Q: The target is large ribosomal subunit protein uL22 from Finegoldia magna: MQAKAIAKYVRISPLKVNFICKEIRGKQVDEALAILKFTPKKGARILEKVLNSAIANAEHNFGLNREDLFVSQAYANNAPVMKRWRPKAKGMAYPILKRSSHVGVVVEEREL

The starting nanobody, numbered sequentially rather than by an antibody scheme, is: EVQLVESGGGVVQPGGSLRLSCAASGFSLSTYNNYWYRQAAGIERELIASIYRNGNIRYVKSVKGRFTISRDNSENTMYLQMNSLRAEDTGLYYCATRDRGPGYPPGETHWGQGTLVTVSS

Modelled complex:
Amino acid sequence: MQAKAIAKYVRISPLKVNFICKEIRGKQVDEALAILKFTPKKGARILEKVLNSAIANAEHNFGLNREDLFVSQAYANNAPVMKRWRPKAKGMAYPILKRSSHVGVVVEEREL
Amino acid sequence: EVQLVESGGGVVQPGGSLRLSCAASGFSLSTYNNYWYRQAAGIERELIASIYRNGNIRYVKSVKGRFTISRDNSENTMYLQMNSLRAEDTGLYYCATRDRGPGYPPGETHWGQGTLVTVSS
């Protein structure tokens, strides 16, 4: 049994988040939360929120026990680039590119 | 003070049955996650069955279908019904409880002293 959560269009580099993902992958969810709580990086705050959502989904949707959950996947990928147009003097507009990431966590019930 | 006391161990022939009890005092079993562990000689203590605060029950593969965990909240006692016992089930059986704490890791595991189960011809 597994549950997931995704934070879409987060303004952070996937590389920065994926570095932290390595620290929590395979860990029991409460151990992973402890690692994130004591990691002083923006990516850890984002992952903490996403992990808590995945845990809540597992508990609410499947009645799983938090103690038995581990982080089976944790990742960040590039989100599609969003193009915006900003007005300029003389009525001209120019495009701006807004880059972002999708940050995901999957939790899974471990075998006993 | 938190205390767990196991009882019901003994000597039984293969294929036989035993019922273990774990009486708790100083706290309510139903507010925590509760476990049975066993330890054979020369082997690390292994989890064999869980009954969670929410009532969910899990077993390790080697005992599934033969052992049944239950909890009687009015007696504040957890049970392990062991059927179709095998020589490999011989060991010291412990009950344990873990404080789950809201949203974060449990603080510590509380252990009983254990009850000996011997399965031999």

A: All structures and binding effects discussed here are computed predictions, not experimental measurements.

Q: The binder's Tyr52, in CDR2, rests against target Asn65, Glu67 and Asp68 and hydrogen-bonds to Asp68. With threonine in place of Tyr52, how does binding compare with the start?

A: It is predicted to be worse, and no reliable pose emerges. Threonine is probably too short to replace the ring and its hydroxyl. The starting design remains the incumbent, the best so far and the basis for the next mutant.

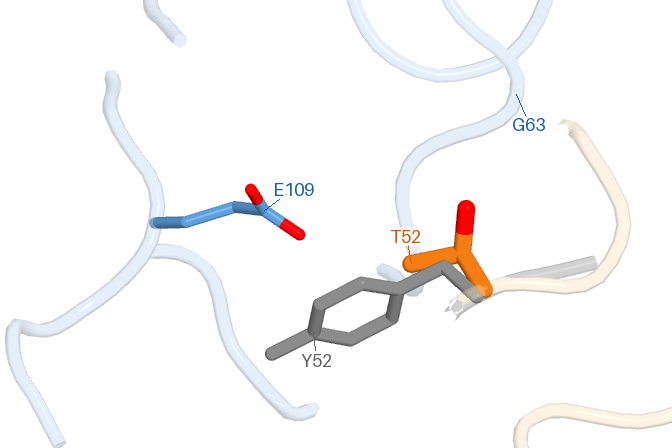
Threonine in place of Tyr52 is overlaid on the new pose, with the old side chain gray, the new orange, and target Gly63 and Glu109 blue. Only one of the repeated predictions is pictured each time, with dashes for its possible hydrogen bonds; the text counts only contacts that most of the models share.

Q: Are alanine in place of Arg53, threonine in place of Ile57 and glycine in place of Pro105 harmful or helpful together? The first two have no stable contacts, while Pro105, in CDR3, grazes target Asp30.

A: Roughly neutral in the prediction, so the incumbent stays. The new residues make no lasting contact. Binder Tyr104 gains contact with target Lys37, perhaps offsetting lost hydrogen bonds to target Asn65 and Glu67.

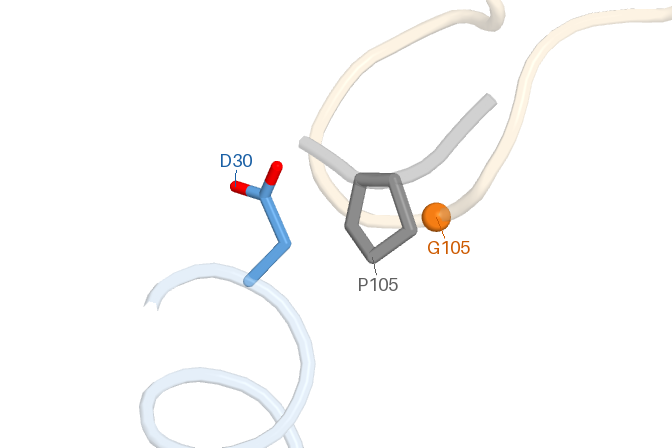
Glycine in place of Pro105 is shown with target Asp30.

Q: Consider serine in place of Thr31, arginine in place of Asn56 and proline in place of Gly103. Thr31 has no steady partner, Asn56 hydrogen-bonds to the target's Gly63 backbone, and Gly103 brushes its Arg66. Do they raise, lower or preserve binding?

A: They raise predicted binding, and this mutant becomes the incumbent. Arg56, in CDR2, lies against target Leu64 and forms a salt bridge with Glu109, while binder Leu47 meets target Leu112. Ser31 and Pro103 hold no contacts, so the new charge pair is a plausible cause, though it is not isolated.

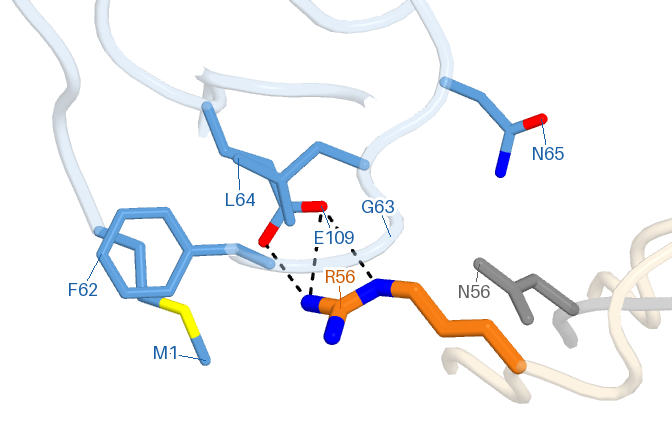
Arginine in place of Asn56 appears with target residues including Gly63, Leu64 and Glu109.

Q: Does leucine in place of Arg56, the partner of target Leu64 and Glu109, weaken or strengthen the grip?

A: It greatly weakens the modelled grip, leaving no dependable pose. Leucine is nonpolar and cannot form the salt bridge, which suggests that arginine's charge and reach matter here.

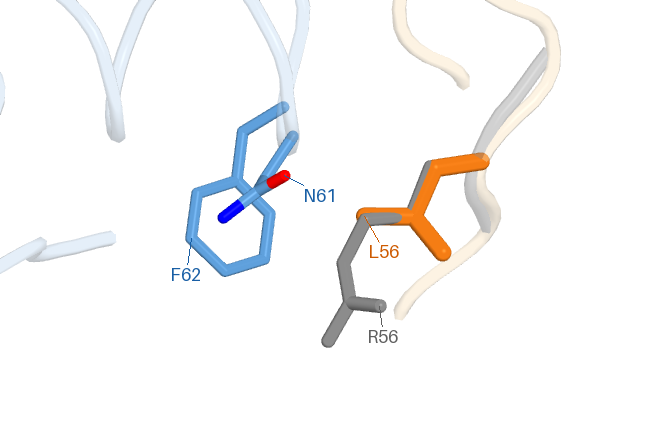
Leucine in place of Arg56 is overlaid on the new pose beside target Asn61 and Phe62.

Q: Binder Arg58 forms salt bridges with target Asp68 and Glu109, touches Leu112 and hydrogen-bonds to the Arg110 backbone. Binder Tyr52 and Arg56 engage the same pair of acids. With lysine in place of Tyr52 and tryptophan in place of both Arg56 and Arg58, how does binding compare?

A: It is predicted to be far worse than the incumbent's, with no convincing pose. Bulky, neutral rings probably suit these acids poorly, although any of the mutations could contribute.

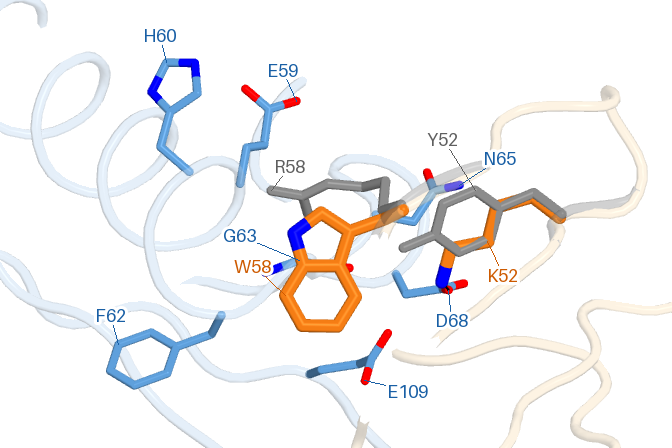
Tryptophan in place of Arg58 and lysine in place of Tyr52 are overlaid on the new pose near target Asn65, Asp68 and Glu109.

Q: In CDR3, are alanine in place of Pro102, tyrosine in place of Pro103 and aspartate in place of Thr109 harmful or helpful? Only Pro102 has steady contacts, with target Asp30 and Arg66.

A: Very harmful to computed binding, and the binder's placement becomes uncertain. Losing both prolines may loosen the loop, and added negative charge may disfavor this acidic site.

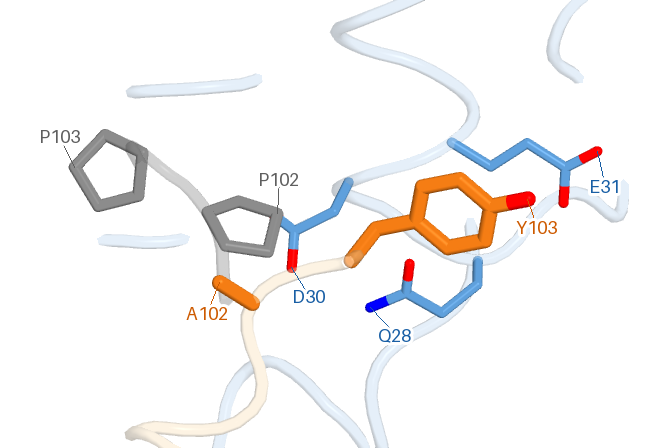
Tyrosine in place of Pro103 and alanine in place of Pro102 are overlaid on the new pose near target Gln28, Asp30 and Glu31.

Q: Consider glutamine in place of Asn33, methionine in place of Arg56 and tyrosine in place of Pro102. Asn33, in CDR1, skims target Asn65 and Glu67, Arg56 pairs with target Glu109, and Pro102 meets target Asp30 and Arg66. Does binding rise, fall or hold?

A: Predicted binding falls sharply, without a trustworthy pose. Methionine, like leucine, gives up the salt bridge, but the other mutations may share the blame.

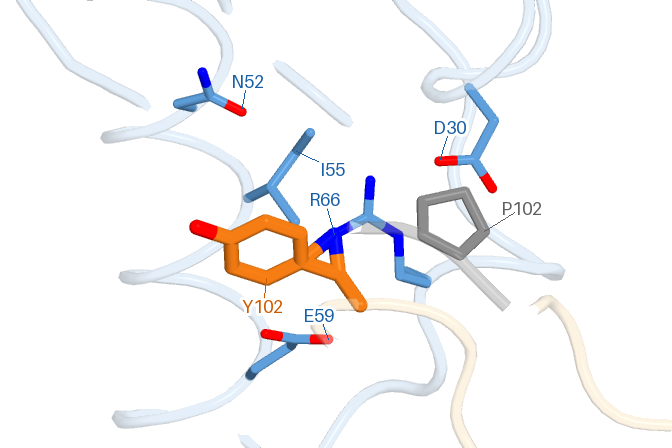
Tyrosine in place of Pro102 is shown with target residues including Asp30, Glu59 and Arg66.

Q: Do tyrosine in place of Arg56, lysine in place of Asp99 and serine in place of Gly101 weaken or strengthen the grip? Of these, only Arg56 consistently touches the target, at Leu64 and Glu109.

A: Neither: the modelled grip is essentially unchanged, and the incumbent stays. The pose differs, with Tyr56 against target Met1 and Phe62. Lys99 and Ser101 make backbone hydrogen bonds with target Asn65, and Ser101 also bonds to target Glu67. These contacts may compensate for the missing arginine.

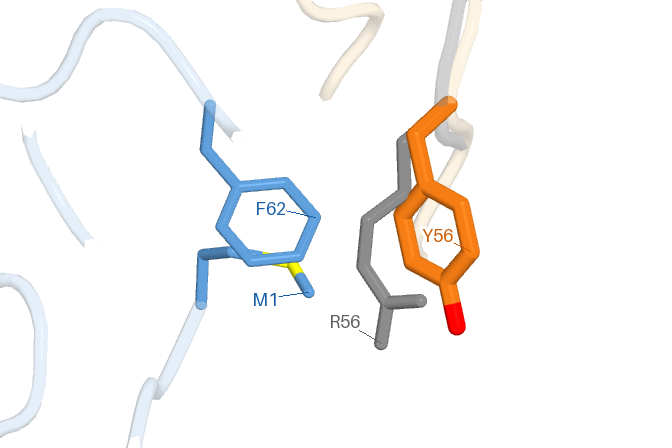
Tyrosine in place of Arg56 is overlaid on the new pose beside target Met1 and Phe62.

Q: Binder Tyr52 lies against target Asn65 and Glu67 and hydrogen-bonds to Asp68. With phenylalanine in place of Tyr52, how does the mutant compare with the incumbent?

A: It is expected to bind far worse, and has no reliable pose. Only the hydroxyl is removed, so the bond to target Asp68 looks important. Together with the threonine result, this suggests a need for a hydroxyl held at tyrosine's reach.

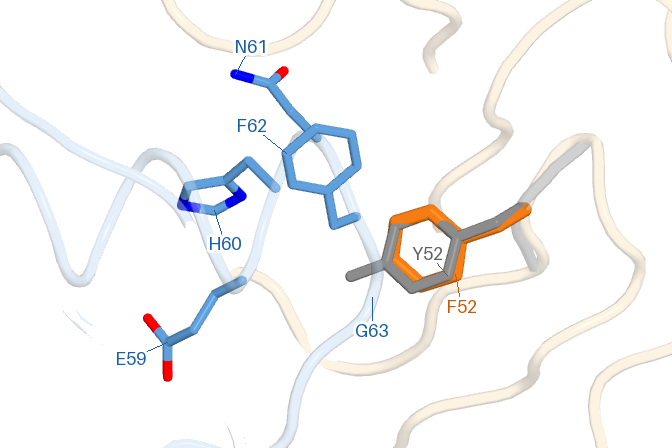
Phenylalanine in place of Tyr52 is overlaid on the new pose near target Glu59 through Gly63.

Q: Are tyrosine in place of Asn33, isoleucine in place of Arg56 and tyrosine in place of Pro102 harmful or helpful? On the target, the old residues respectively graze Asn65 and Glu67, engage Leu64 and Glu109, and touch Asp30 and Arg66.

A: Strongly harmful, by prediction, with no settled pose. Isoleucine cannot pair with an acid, and the added rings may crowd the interface, but their effects cannot be separated.

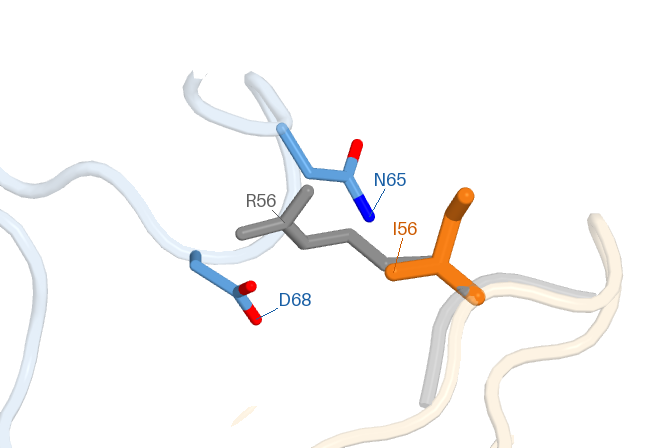
Isoleucine in place of Arg56 is overlaid on the new pose beside target Asn65 and Asp68.

Q: Consider proline in place of Gly107, a CDR3 residue with no stable target contact. Does it raise, lower or preserve binding?

A: It raises predicted binding slightly, making this mutant the incumbent. Pro107 has no steady partner either, but binder Pro103 now rests on target Asp30. Proline restricts the backbone and may steady a useful loop shape.

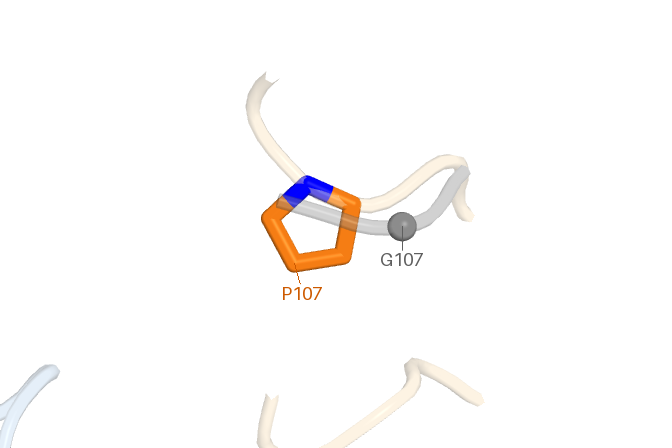
Proline in place of Gly107 is shown with no target residue close enough to draw.

Q: Do lysine in place of Arg56, glutamate in place of Arg58 and lysine in place of Arg98 weaken or strengthen the grip? Arg56 pairs with target Glu109, Arg58 with target Asp68 and Glu109, and Arg98, in CDR3, just reaches target Glu67.

A: They weaken the computed grip severely, and no pose is credible. The lysines keep their positions positive, but glutamate brings a negative charge toward two acids. Repulsion is a likely contributor, though the lysines may also cost something.

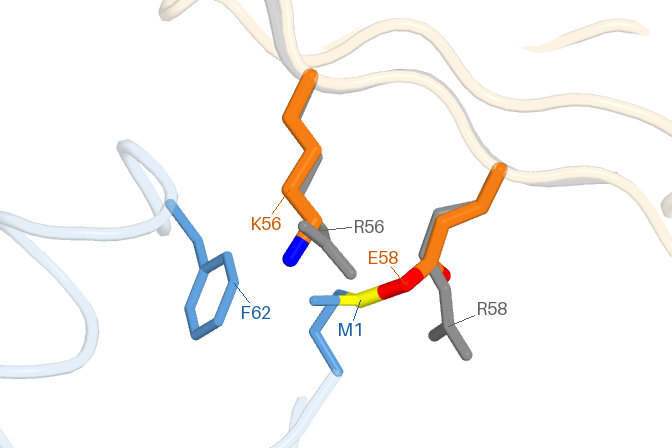
Glutamate in place of Arg58 and lysine in place of Arg56 are overlaid on the new pose near target Met1 and Phe62.

Q: Binder Thr109 makes no lasting target contact. With aspartate in place of Thr109 on its own, how does binding compare?

A: It is predicted to be worse than the incumbent's. Asp109 also lacks a partner, and binder Arg56 leaves target Leu64 while contacts form with target Glu31, Glu67 and Asp68. These shifts do not clearly explain the loss; longer-range repulsion from the acidic site is one possibility.

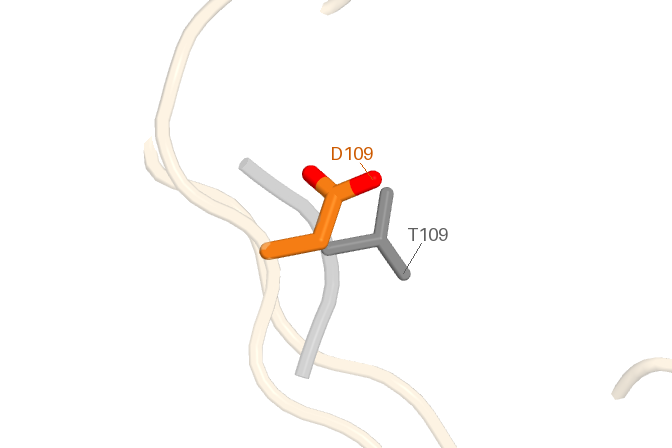
Aspartate in place of Thr109 appears with no target residue nearby.

Q: Are alanine in place of Arg53, lysine in place of Asp99 and alanine in place of Pro102 harmful or helpful? None of these residues touches the target steadily in the incumbent.

A: Helpful, according to the prediction, and this mutant becomes the incumbent. Only Ala102 reaches the target, brushing Asp30 and Arg66. Elsewhere, binder Asn33 hydrogen-bonds to target Glu67, and binder Tyr52 and Tyr104 settle against target Asp68 and Glu31, respectively. The benefit may therefore be indirect. Each mutation has appeared in a neutral or poorer combination, and none can take sole credit.

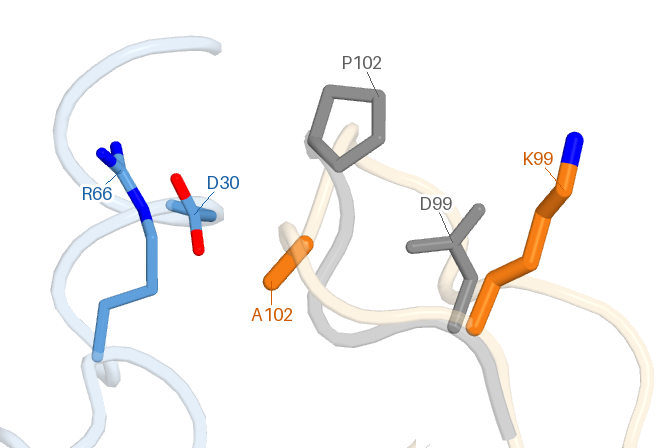
Alanine in place of Pro102 and lysine in place of Asp99 are shown with target Asp30 and Arg66.

Q: Consider tyrosine in place of Arg98, which now forms a salt bridge with target Glu67. Does it raise, lower or preserve binding?

A: It lowers modelled binding greatly. Tyr98 finds no stable partner, and although binder Tyr104 meets target Glu67, it leaves Asp30. A neutral ring apparently cannot stand in for the charge pair.

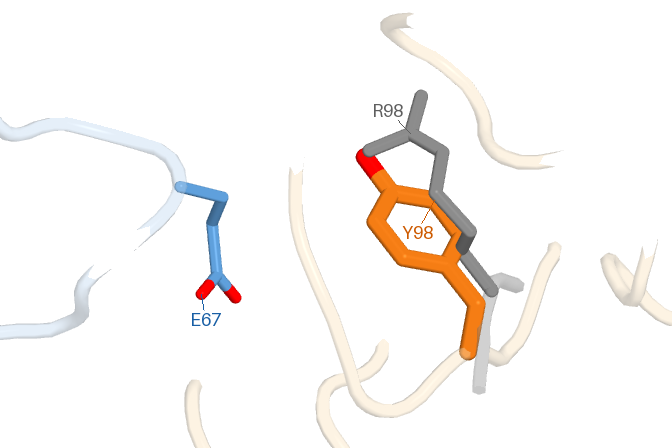
Tyrosine in place of Arg98 is shown with target Glu67.

Q: Do serine in place of Asn54, isoleucine in place of Tyr59 and lysine in place of Ala102 weaken or strengthen the grip? Asn54 hydrogen-bonds to the target's Gly63 backbone, Tyr59 grazes its Leu112, and Ala102 its Asp30 and Arg66.

A: They weaken the predicted grip substantially. Ser54 loses the bond, Ile59 still grazes target Leu112, and Lys102 leans on target Asp30. Some packing against target Leu64, Asp68 and Leu112 also disappears, so disturbance around CDR2 may outweigh the gains.

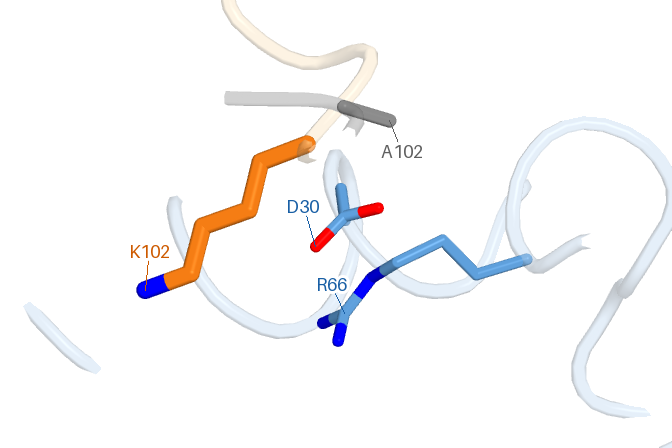
Lysine in place of Ala102 appears with target Asp30 and Arg66.

Q: With alanine in place of Pro106, a CDR3 residue lacking steady target contact, how does the mutant compare with the incumbent?

A: It is expected to bind worse. Ala106 has no partner either. Binder Pro103 gains contact with target Leu33 and Arg66, but binder Asn33 loses its bond to target Glu67 and binder Tyr104 leaves target Asp30. The proline may help position the loop.

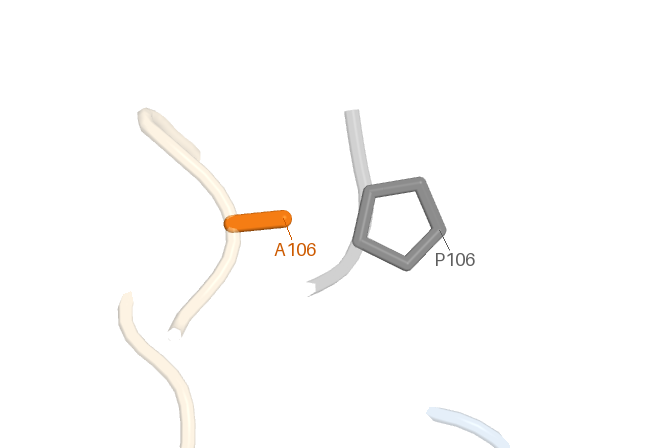
Alanine in place of Pro106 is shown without any nearby target residue.

Q: Are arginine in place of Tyr35, asparagine in place of Arg58 and tryptophan in place of Gly101 harmful or helpful? Tyr35, in CDR1, hydrogen-bonds to target Glu67, Arg58 bridges target Asp68 and Glu109, and Gly101 skims target Arg66.

A: Very harmful in the prediction, with no dependable pose. Disrupting two polar anchors at once is a plausible reason, and tryptophan's bulk may add to it.

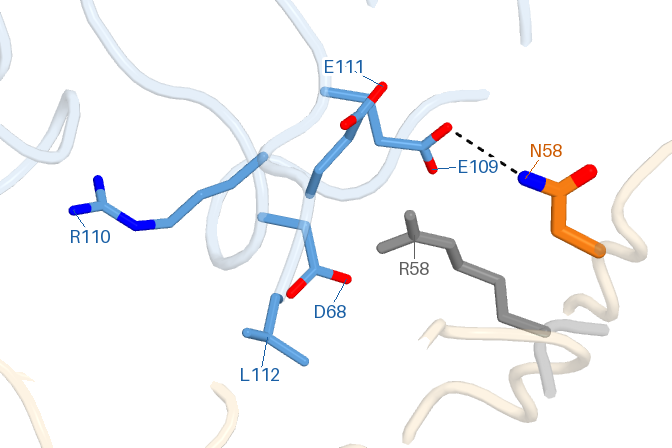
Asparagine in place of Arg58 is shown with target Asp68 and Glu109 through Leu112.

Q: Consider threonine in place of Ser31, serine in place of Gly101 and glycine in place of Ala102. Ser31 has no stable partner, Gly101 brushes target Arg66, and Ala102 brushes target Asp30 and Arg66. Does binding rise, fall or hold?

A: Computed binding roughly holds, so the incumbent stays. Of the new residues, only Gly102 reaches the target, lightly at Asp30. Binder Lys61 gains a salt bridge with target Glu111, while binder Tyr104 leaves target Asp30. These peripheral positions seem to tolerate exchanges among small residues.

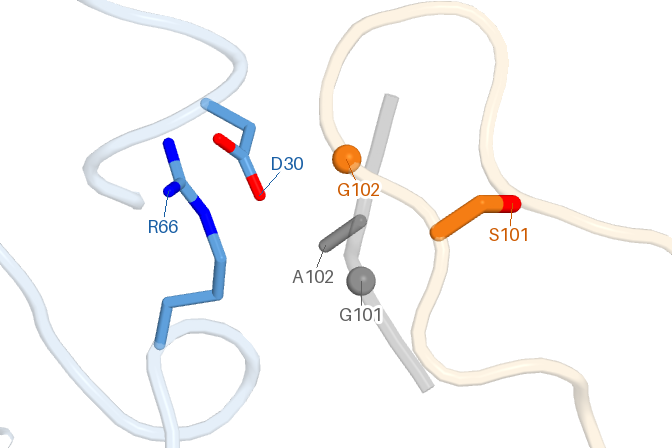
Glycine in place of Ala102 and serine in place of Gly101 appear with target Asp30 and Arg66.

Q: Which design is best overall?

A: The incumbent carrying Ser31, Ala53, Arg56, Lys99, Ala102, Pro103 and Pro107. It is predicted to bind far better than the start, with moderate confidence in its interface. Its sequence is: EVQLVESGGGVVQPGGSLRLSCAASGFSLSSYNNYWYRQAAGIERELIASIYANGRIRYVKSVKGRFTISRDNSENTMYLQMNSLRAEDTGLYYCATRKRGAPYPPPETHWGQGTLVTVSS

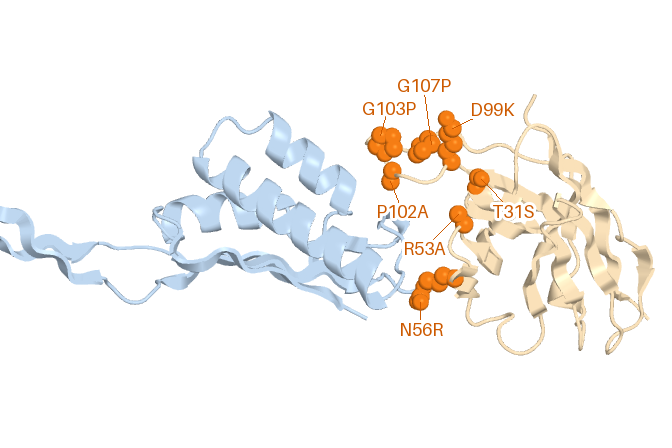
The whole final complex shows the target in pale blue, the binder in pale orange and the side chains that differ from the start as orange spheres.

Q: What does this target want from a binder?

A: The predictions favor positive charges and hydrogen-bond donors facing the target's Glu67, Asp68 and Glu109. Binder Arg98, Asn33 and Tyr35 serve the first of these acids, Tyr52 and Arg58 the second, and Arg56 and Arg58 the third. Around them, binder Asn54 bonds to the target's Gly63 backbone, nonpolar framework residues Leu47 and Val60 cover target Leu112, and binder Tyr104 lies on the target's helical Asp30, Glu31 and Ala34. In CDR3, the predictions favor proline at 106 and, slightly, at 107, and accept small residues at 101 and 102.

They disfavor shortening binder Tyr52 or removing its hydroxyl, tyrosine at 98 and aspartate at 109. Every mutant replacing Arg58 is predicted to bind far worse, though each carries other mutations too. Arg56 is also best kept, since its loss is tolerated only with tyrosine there, accompanying CDR3 mutations and a different pose.